The target is methylated-DNA--protein-cysteine methyltransferase from core chlorophytes, possibly a single domain of it: MTIDRPPTAYEERVYTMCSAIPKGRVTTYGDMAKALSPPSCARAVGQAMRRNPFAPKVPCHRVVASDLKLGGFKGSWGTETANVKLKRQMLLEEGVEIEGDLIGRHCVVRAGELQRLVAGKK

The starting binder is a 118-residue nanobody: QVQLVESGGGLVQAGGSLRLSCAASRSVTGIIRMGWYRQAPGKQRELVADITLGGDTNYADSVKGRFTIARDNAKNTAYLQMNSLKPEDTAVYYCNADRIVGGLPDLWGQGTQVTVSS

Predicted starting complex, target first:
Amino acid sequence: MTIDRPPTAYEERVYTMCSAIPKGRVTTYGDMAKALSPPSCARAVGQAMRRNPFAPKVPCHRVVASDLKLGGFKGSWGTETANVKLKRQMLLEEGVEIEGDLIGRHCVVRAGELQRLVAGKK
Amino acid sequence: QVQLVESGGGLVQAGGSLRLSCAASRSVTGIIRMGWYRQAPGKQRELVADITLGGDTNYADSVKGRFTIARDNAKNTAYLQMNSLKPEDTAVYYCNADRIVGGLPDLWGQGTQVTVSS
């Protein structure tokens, strides 16, 4: 399945913010939602991420749940385990620290830092 | 309406350096990747280097260790530092930017000639 419609204005903002997450780092759906202007909610961000047609340039694999466990990566044909394995592999190759399924807290970009990265500050 | 404005090309001796610049002509949202392609006469256009908004870089094998790409996100400007230039680097270099603005094509610069003499 492919998405061939153009992104909405909201999706453009979400994907632009997502594309600012550096290699070796992650953020959470909640932090992205807080960082948007106007702010949004994690569910809406998640819906936009599932429709992301620009992977890996828009690196949806760098967005994780608030408990910092691997989950919610690009769904396909009900093979959730395979998608989690791909997400884990991509993050490990990028230098994200993962113990079991738990992502290291120092890898997390919080909403304020994410806003600065999008704006090109610091 | 939005254009990529390139500068920095020219003639240089083998072993020399050049720095290319590429800036979006107006404030533009949704540029998630900027990069450089090059095309020598009679050859297909090939990727040289690109960089994402988050700073992820990618280089053609032929330029790794010699070229460095960077971007200034506040200015929507990319820079390509080209060191240890070889005659084989001679080409027209095109700036390119991927946008996520619905349905619009990628942005391309006009191209700048880089000529490396032996």

The site spans a target helix carrying E12, Y15, T16, S19 and A20, nearby loops carrying P6, P7, P22, K23, F54, K57, V58 and R62, and the C-terminal stretch from L117 to G120. At the outset, the binder's I32 (CDR1) and L53 and G54 (CDR2) gather around target S19, D56 pairs with target R62, and CDR3 reaches target E12, F54 and K57. Numbering is sequential along each chain, with no antibody scheme applied. All structures and binding effects here are computed predictions, and none has been measured.

The first candidate, R99I/I100V/P105R in CDR3, is expected to be a stronger binder. I100 lay against target E12, Y15, T16 and F54, whereas the shorter valine keeps only F54. Positions 99 and 105 have no persistent target contact before or after. Meanwhile, binder L104 settles against F54 and framework N73 gains a hydrogen bond to the backbone of target L117. The binder may be seating itself differently, but no single edit can take the credit. This becomes the parent.

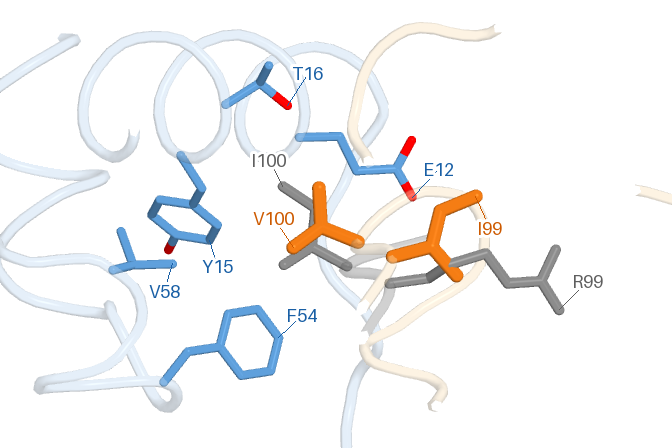
I100V and R99I near target E12, Y15, T16, F54 and V58, with old side chains gray, new ones orange and target residues blue. Here and below, any dashes link polar atoms that lie close in one sampled model; a bond that most other predictions lack is treated as absent in the text.

G54L is predicted to weaken binding greatly. The glycine in CDR2 makes a backbone-to-backbone hydrogen bond with target S19, and with leucine the complex can no longer be modelled reliably. Such a close approach probably needs glycine's small size or conformational freedom.

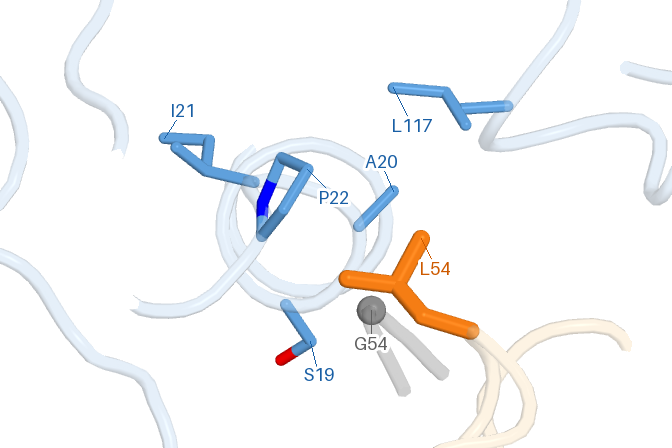
G54L beside target S19, A20, I21, P22 and L117.

With D56W/D98E/G102D, the modelled interaction gets much weaker, and the binder's placement becomes uncertain. In the parent, D56 forms a salt bridge with target R62 and a hydrogen bond to the K23 backbone, D98 pairs with K57, and G102 makes a backbone hydrogen bond to E12. Tryptophan cannot form that salt bridge, and aspartate at 102 may repel E12, though the effects cannot be separated.

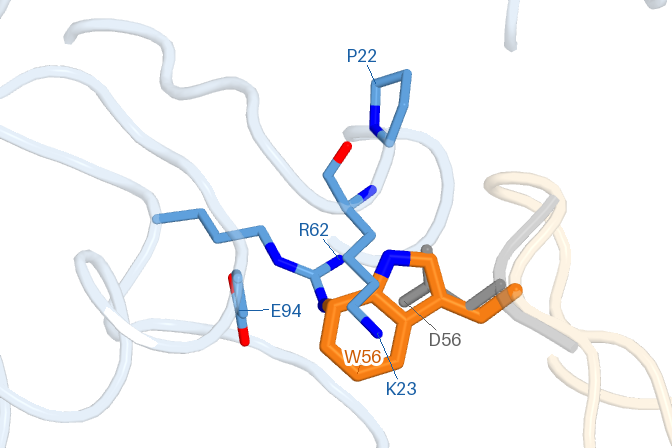
D56W among target P22, K23, R62 and E94.

T52V/G102K/G103L is expected to be a weaker binder. Valine gives up the slight contact of T52 with target S19. Lysine might seem a natural partner for target E12, yet it finds no lasting contact and the backbone hydrogen bond at 102 disappears. L103 grazes F54 instead of P7 and E12. Binder L53 also leaves S19 while N73 picks up target V118 and G120, suggesting that the pose shifts.

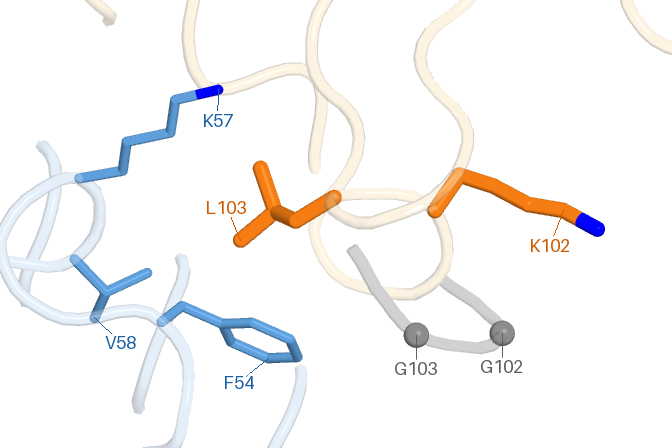
G103L and G102K near target F54, K57 and V58, with the parent laid onto the new pose.

For I32P/D56N/L104I, predicted binding falls sharply and no dependable pose emerges. Each CDR is affected: I32 rested against target S19 and K57, D56 paired with R62, and L104 lay against F54. Proline constrains the backbone, asparagine removes the charge, and isoleucine moves the branch point, so any of them could contribute.

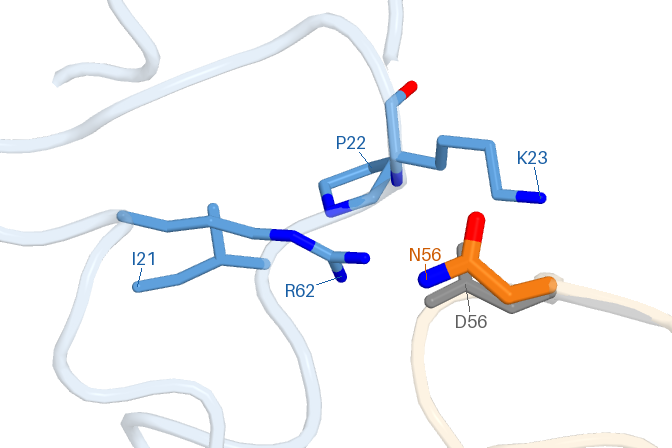
D56N near target I21, P22, K23 and R62, with the candidate laid onto the parent's pose.

D98L is predicted to strengthen binding. It gives up a salt bridge with target K57, which the leucine only brushes. Binder I32 also lets go of K57, but the like-charged R33 no longer crowds that lysine, and V100 gains contact with target Y15. Relieved repulsion and better CDR3 packing may outweigh the ion pair, since exposed salt bridges often contribute little. D98L joins the earlier three edits in the new parent.

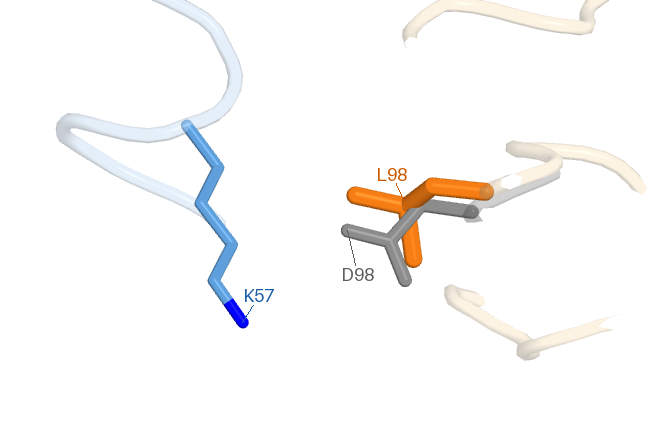
D98L next to target K57.

The modelled interaction gets far weaker with I32S, which leaves the binding pose unresolved. Isoleucine sits against target S19, and serine is smaller and polar. The effect is large for so modest a contact, so I32 may also support the binder's own loops.

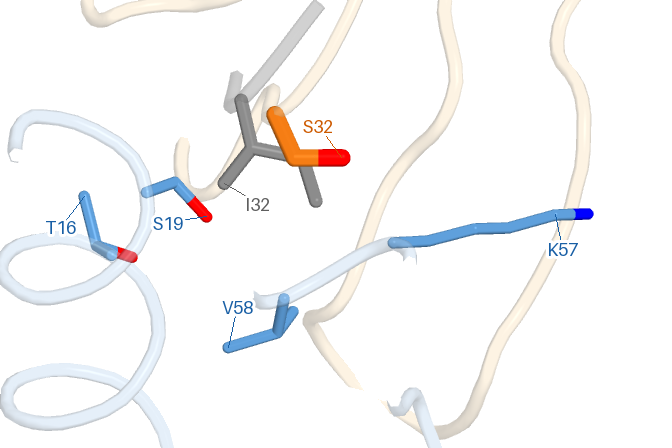
I32S near target T16, S19, K57 and V58.

G30V is expected to be a much weaker binder, with no trustworthy placement on the target. This CDR1 glycine only skims target T16, so lost contact hardly explains the result. Valine may crowd the helix or distort the loop.

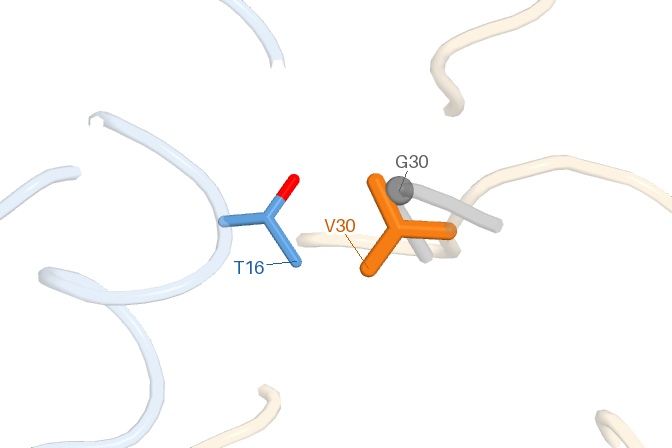
G30V beside target T16.

I32P, now on its own, is predicted to weaken binding severely and yields no reliable complex. Proline removes both the branched side chain that met target S19 and the backbone NH. Together with I32S, this suggests that isoleucine's nonpolar bulk and shape matter here.

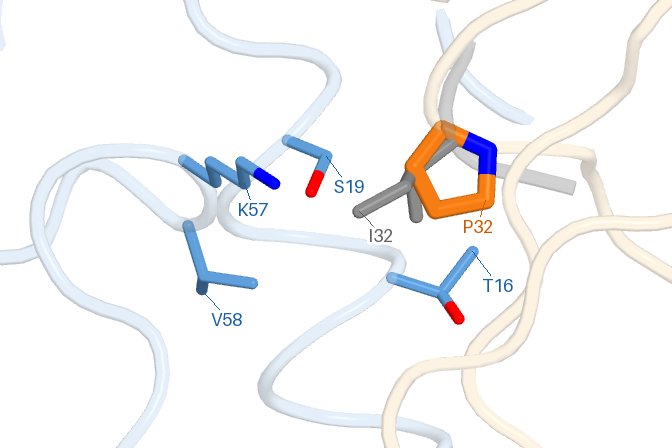
I32P near target T16, S19, K57 and V58.

With G103A, the modelled interaction gets weaker. Glycine lightly touches target P6, P7 and F54, and alanine retains the last two. The larger change is at binder V100, which leaves the aromatic Y15 and F54 for E12. Even a methyl group appears to reshape the tip of CDR3, consistent with the earlier candidate carrying leucine here.

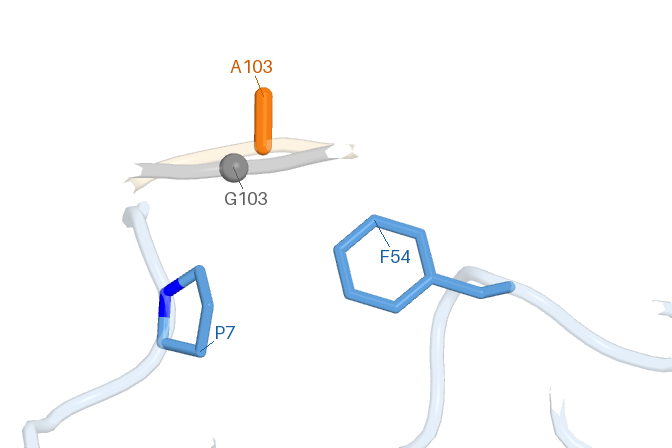
G103A beside target P7 and F54.

T52S/D56E/L104Q is expected to be a far weaker binder, although much of the interface survives. S52 still brushes target S19, E56 keeps the R62 salt bridge, and Q104 remains against F54. The hydrogen bond to the K23 backbone is lost, however, as is V100's contact with Y15. Glutamate's extra length and a polar amide against an aromatic ring are both plausible costs.

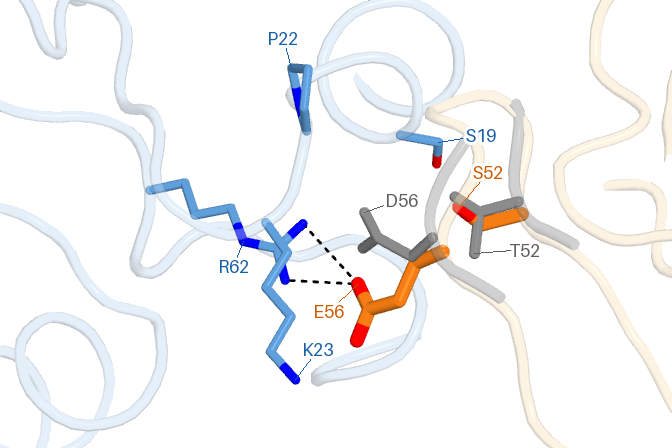
D56E and T52S near target S19, P22, K23 and R62.

L104R is predicted to weaken binding drastically, to the point that the pose is uncertain. Leucine offers target F54 a compact, nonpolar partner. Arginine is long and charged, and would probably bring its positive charge near target K57.

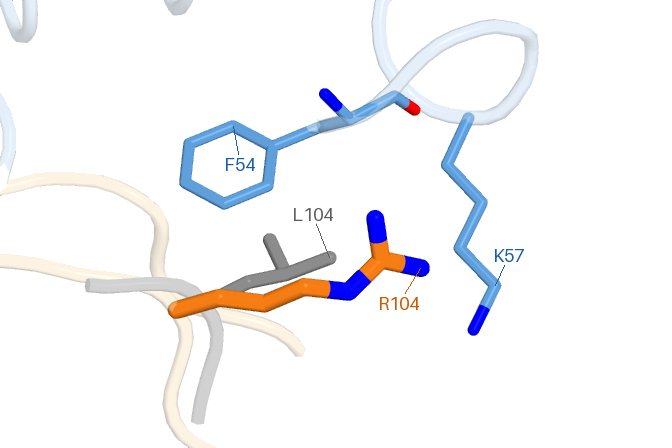
L104R near target F54 and K57, with the candidate laid onto the parent's pose.

D56Q makes the modelled interaction weaker. Glutamine keeps the hydrogen bond to the target's K23 backbone and adds contact with P22, but it cannot form the R62 salt bridge. Binder G54 also loses its hydrogen bond to S19, and new contacts from L53 and N73 to target V118 and A119 do not compensate. The charge at 56 seems to help hold CDR2 in place.

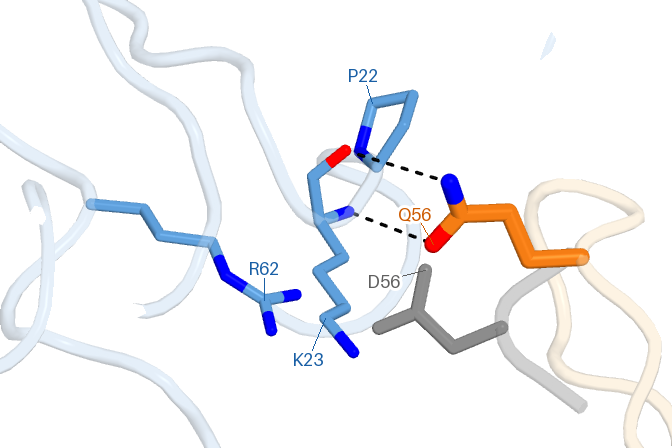
D56Q among target P22, K23 and R62.

I32T/V100Y/V101H is expected to be a much weaker binder, and its position on the target is poorly defined. I32 met target S19, V100 lay against Y15 and F54, and V101 against E12. Larger rings may not fit where the valines sat, but the loss of I32 could be enough by itself.

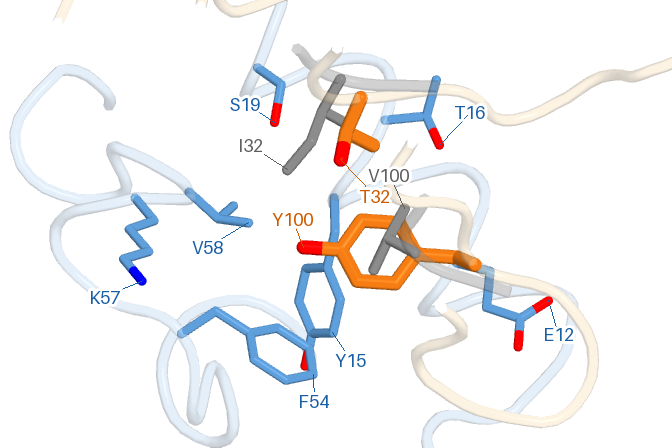
V100Y and I32T near target E12, Y15, T16, S19, F54, K57 and V58.

R33E/I99S/G102R is predicted to weaken binding. E33 turns a marginal contact with target K57 into a salt bridge, and L98 moves closer to that lysine. S99 stays off the target, while R102 keeps the backbone hydrogen bond to E12 without forming a salt bridge. Binder V100 trades Y15 for E12, which may be the cost, though the contacts do not identify the edit responsible.

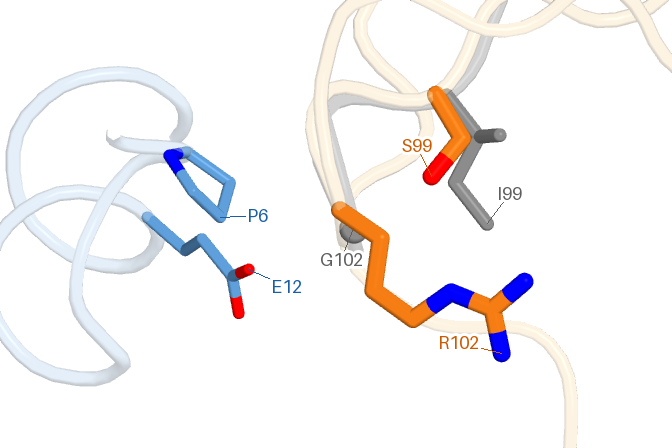
G102R and I99S near target P6 and E12.

With I32H/G54K/L104Y, the modelled interaction gets far weaker and no credible pose remains. Histidine and lysine replace the residues that met target S19 through side chain and backbone respectively, and tyrosine replaces the leucine against F54. All three positions have proved sensitive to single edits, so the blame may be shared.

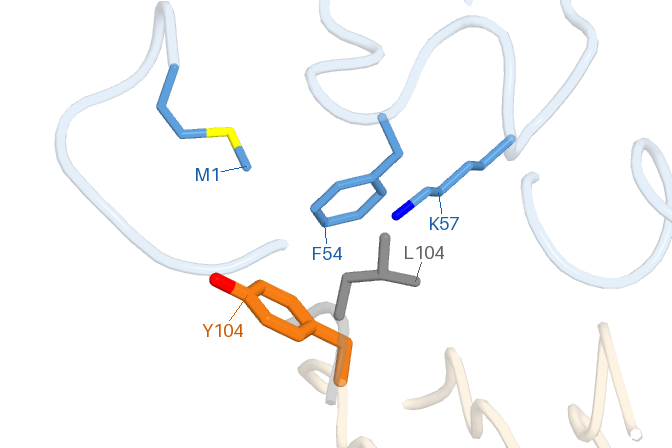
L104Y near target M1, F54 and K57, with the candidate laid onto the parent's pose.

I32T/R33L/L53F is expected to bind much more weakly, with its placement left in doubt. R33 only grazed target K57, but L53 fitted against T16, S19 and A20, where a rigid phenyl ring may be too large. Because I32 also loses its nonpolar contact with S19, the effect of phenylalanine remains unknown.

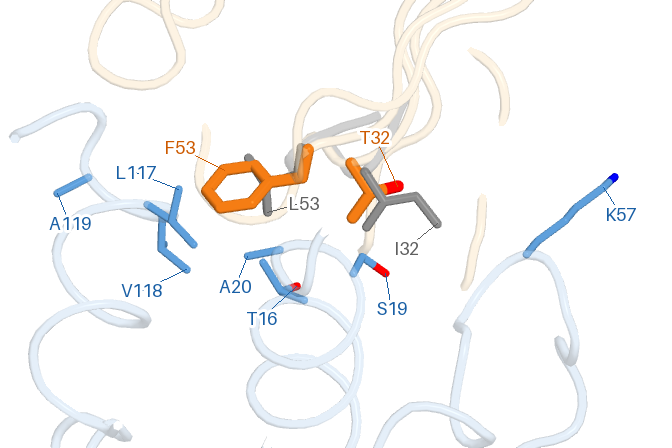
L53F and I32T near target T16, S19, A20, K57, L117, V118 and A119, with the candidate laid onto the parent's pose.

L53V/D56N/L104F is predicted to weaken binding substantially. The shorter V53 keeps target S19 and A20 but no longer reaches T16. N56 lies against P22 and K23 with neither the salt bridge nor the hydrogen bond, while F104 still meets F54. The G54–S19 and N73–L117 hydrogen bonds also go, and V100 slips from Y15 to E12, suggesting a general loosening of the interface.

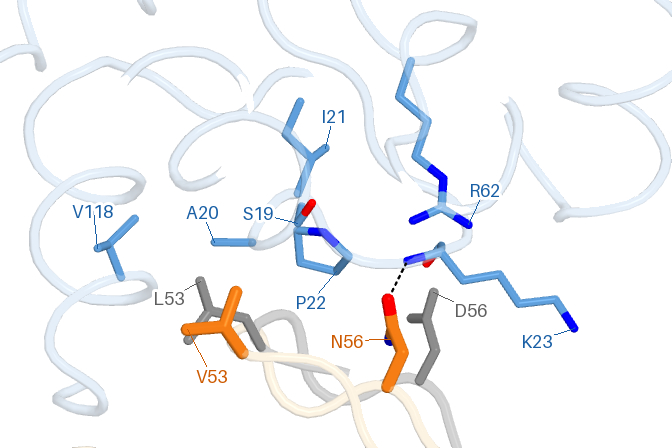
L53V and D56N near target S19, A20, I21, P22, K23, R62 and V118.

The best design carries D98L/R99I/I100V/P105R. It has a confidently modelled interface and is expected to be a much stronger binder than the starting nanobody: QVQLVESGGGLVQAGGSLRLSCAASRSVTGIIRMGWYRQAPGKQRELVADITLGGDTNYADSVKGRFTIARDNAKNTAYLQMNSLKPEDTAVYYCNALIVVGGLRDLWGQGTQVTVSS

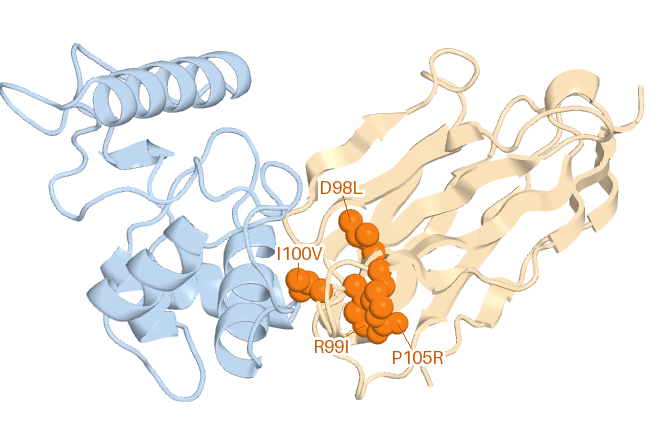
The final complex, with the target pale blue, the binder pale orange and side chains that differ from the start as orange spheres.

Against this target, the predictions favor a close, aliphatic fit along the helix: binder I32 against S19, L53 across T16, S19 and A20, and glycine at 54 for the backbone hydrogen bond to S19. Position 56 does best as aspartate, which reaches both target R62 and the K23 backbone, while framework N73 bonds to the L117 backbone. In CDR3, they favor V100 against target Y15 and F54, L104 against F54, and V101 and G102 beside E12, although the preferences at 100 to 102 rest on combined edits. Leucine is preferred to aspartate at 98, and a salt bridge to target K57 appears dispensable.

The changes to avoid are side chains at binder glycines 30, 54 and 103, polar residues or proline at 32, a positive charge at 104, and loss of the short acidic side chain at 56.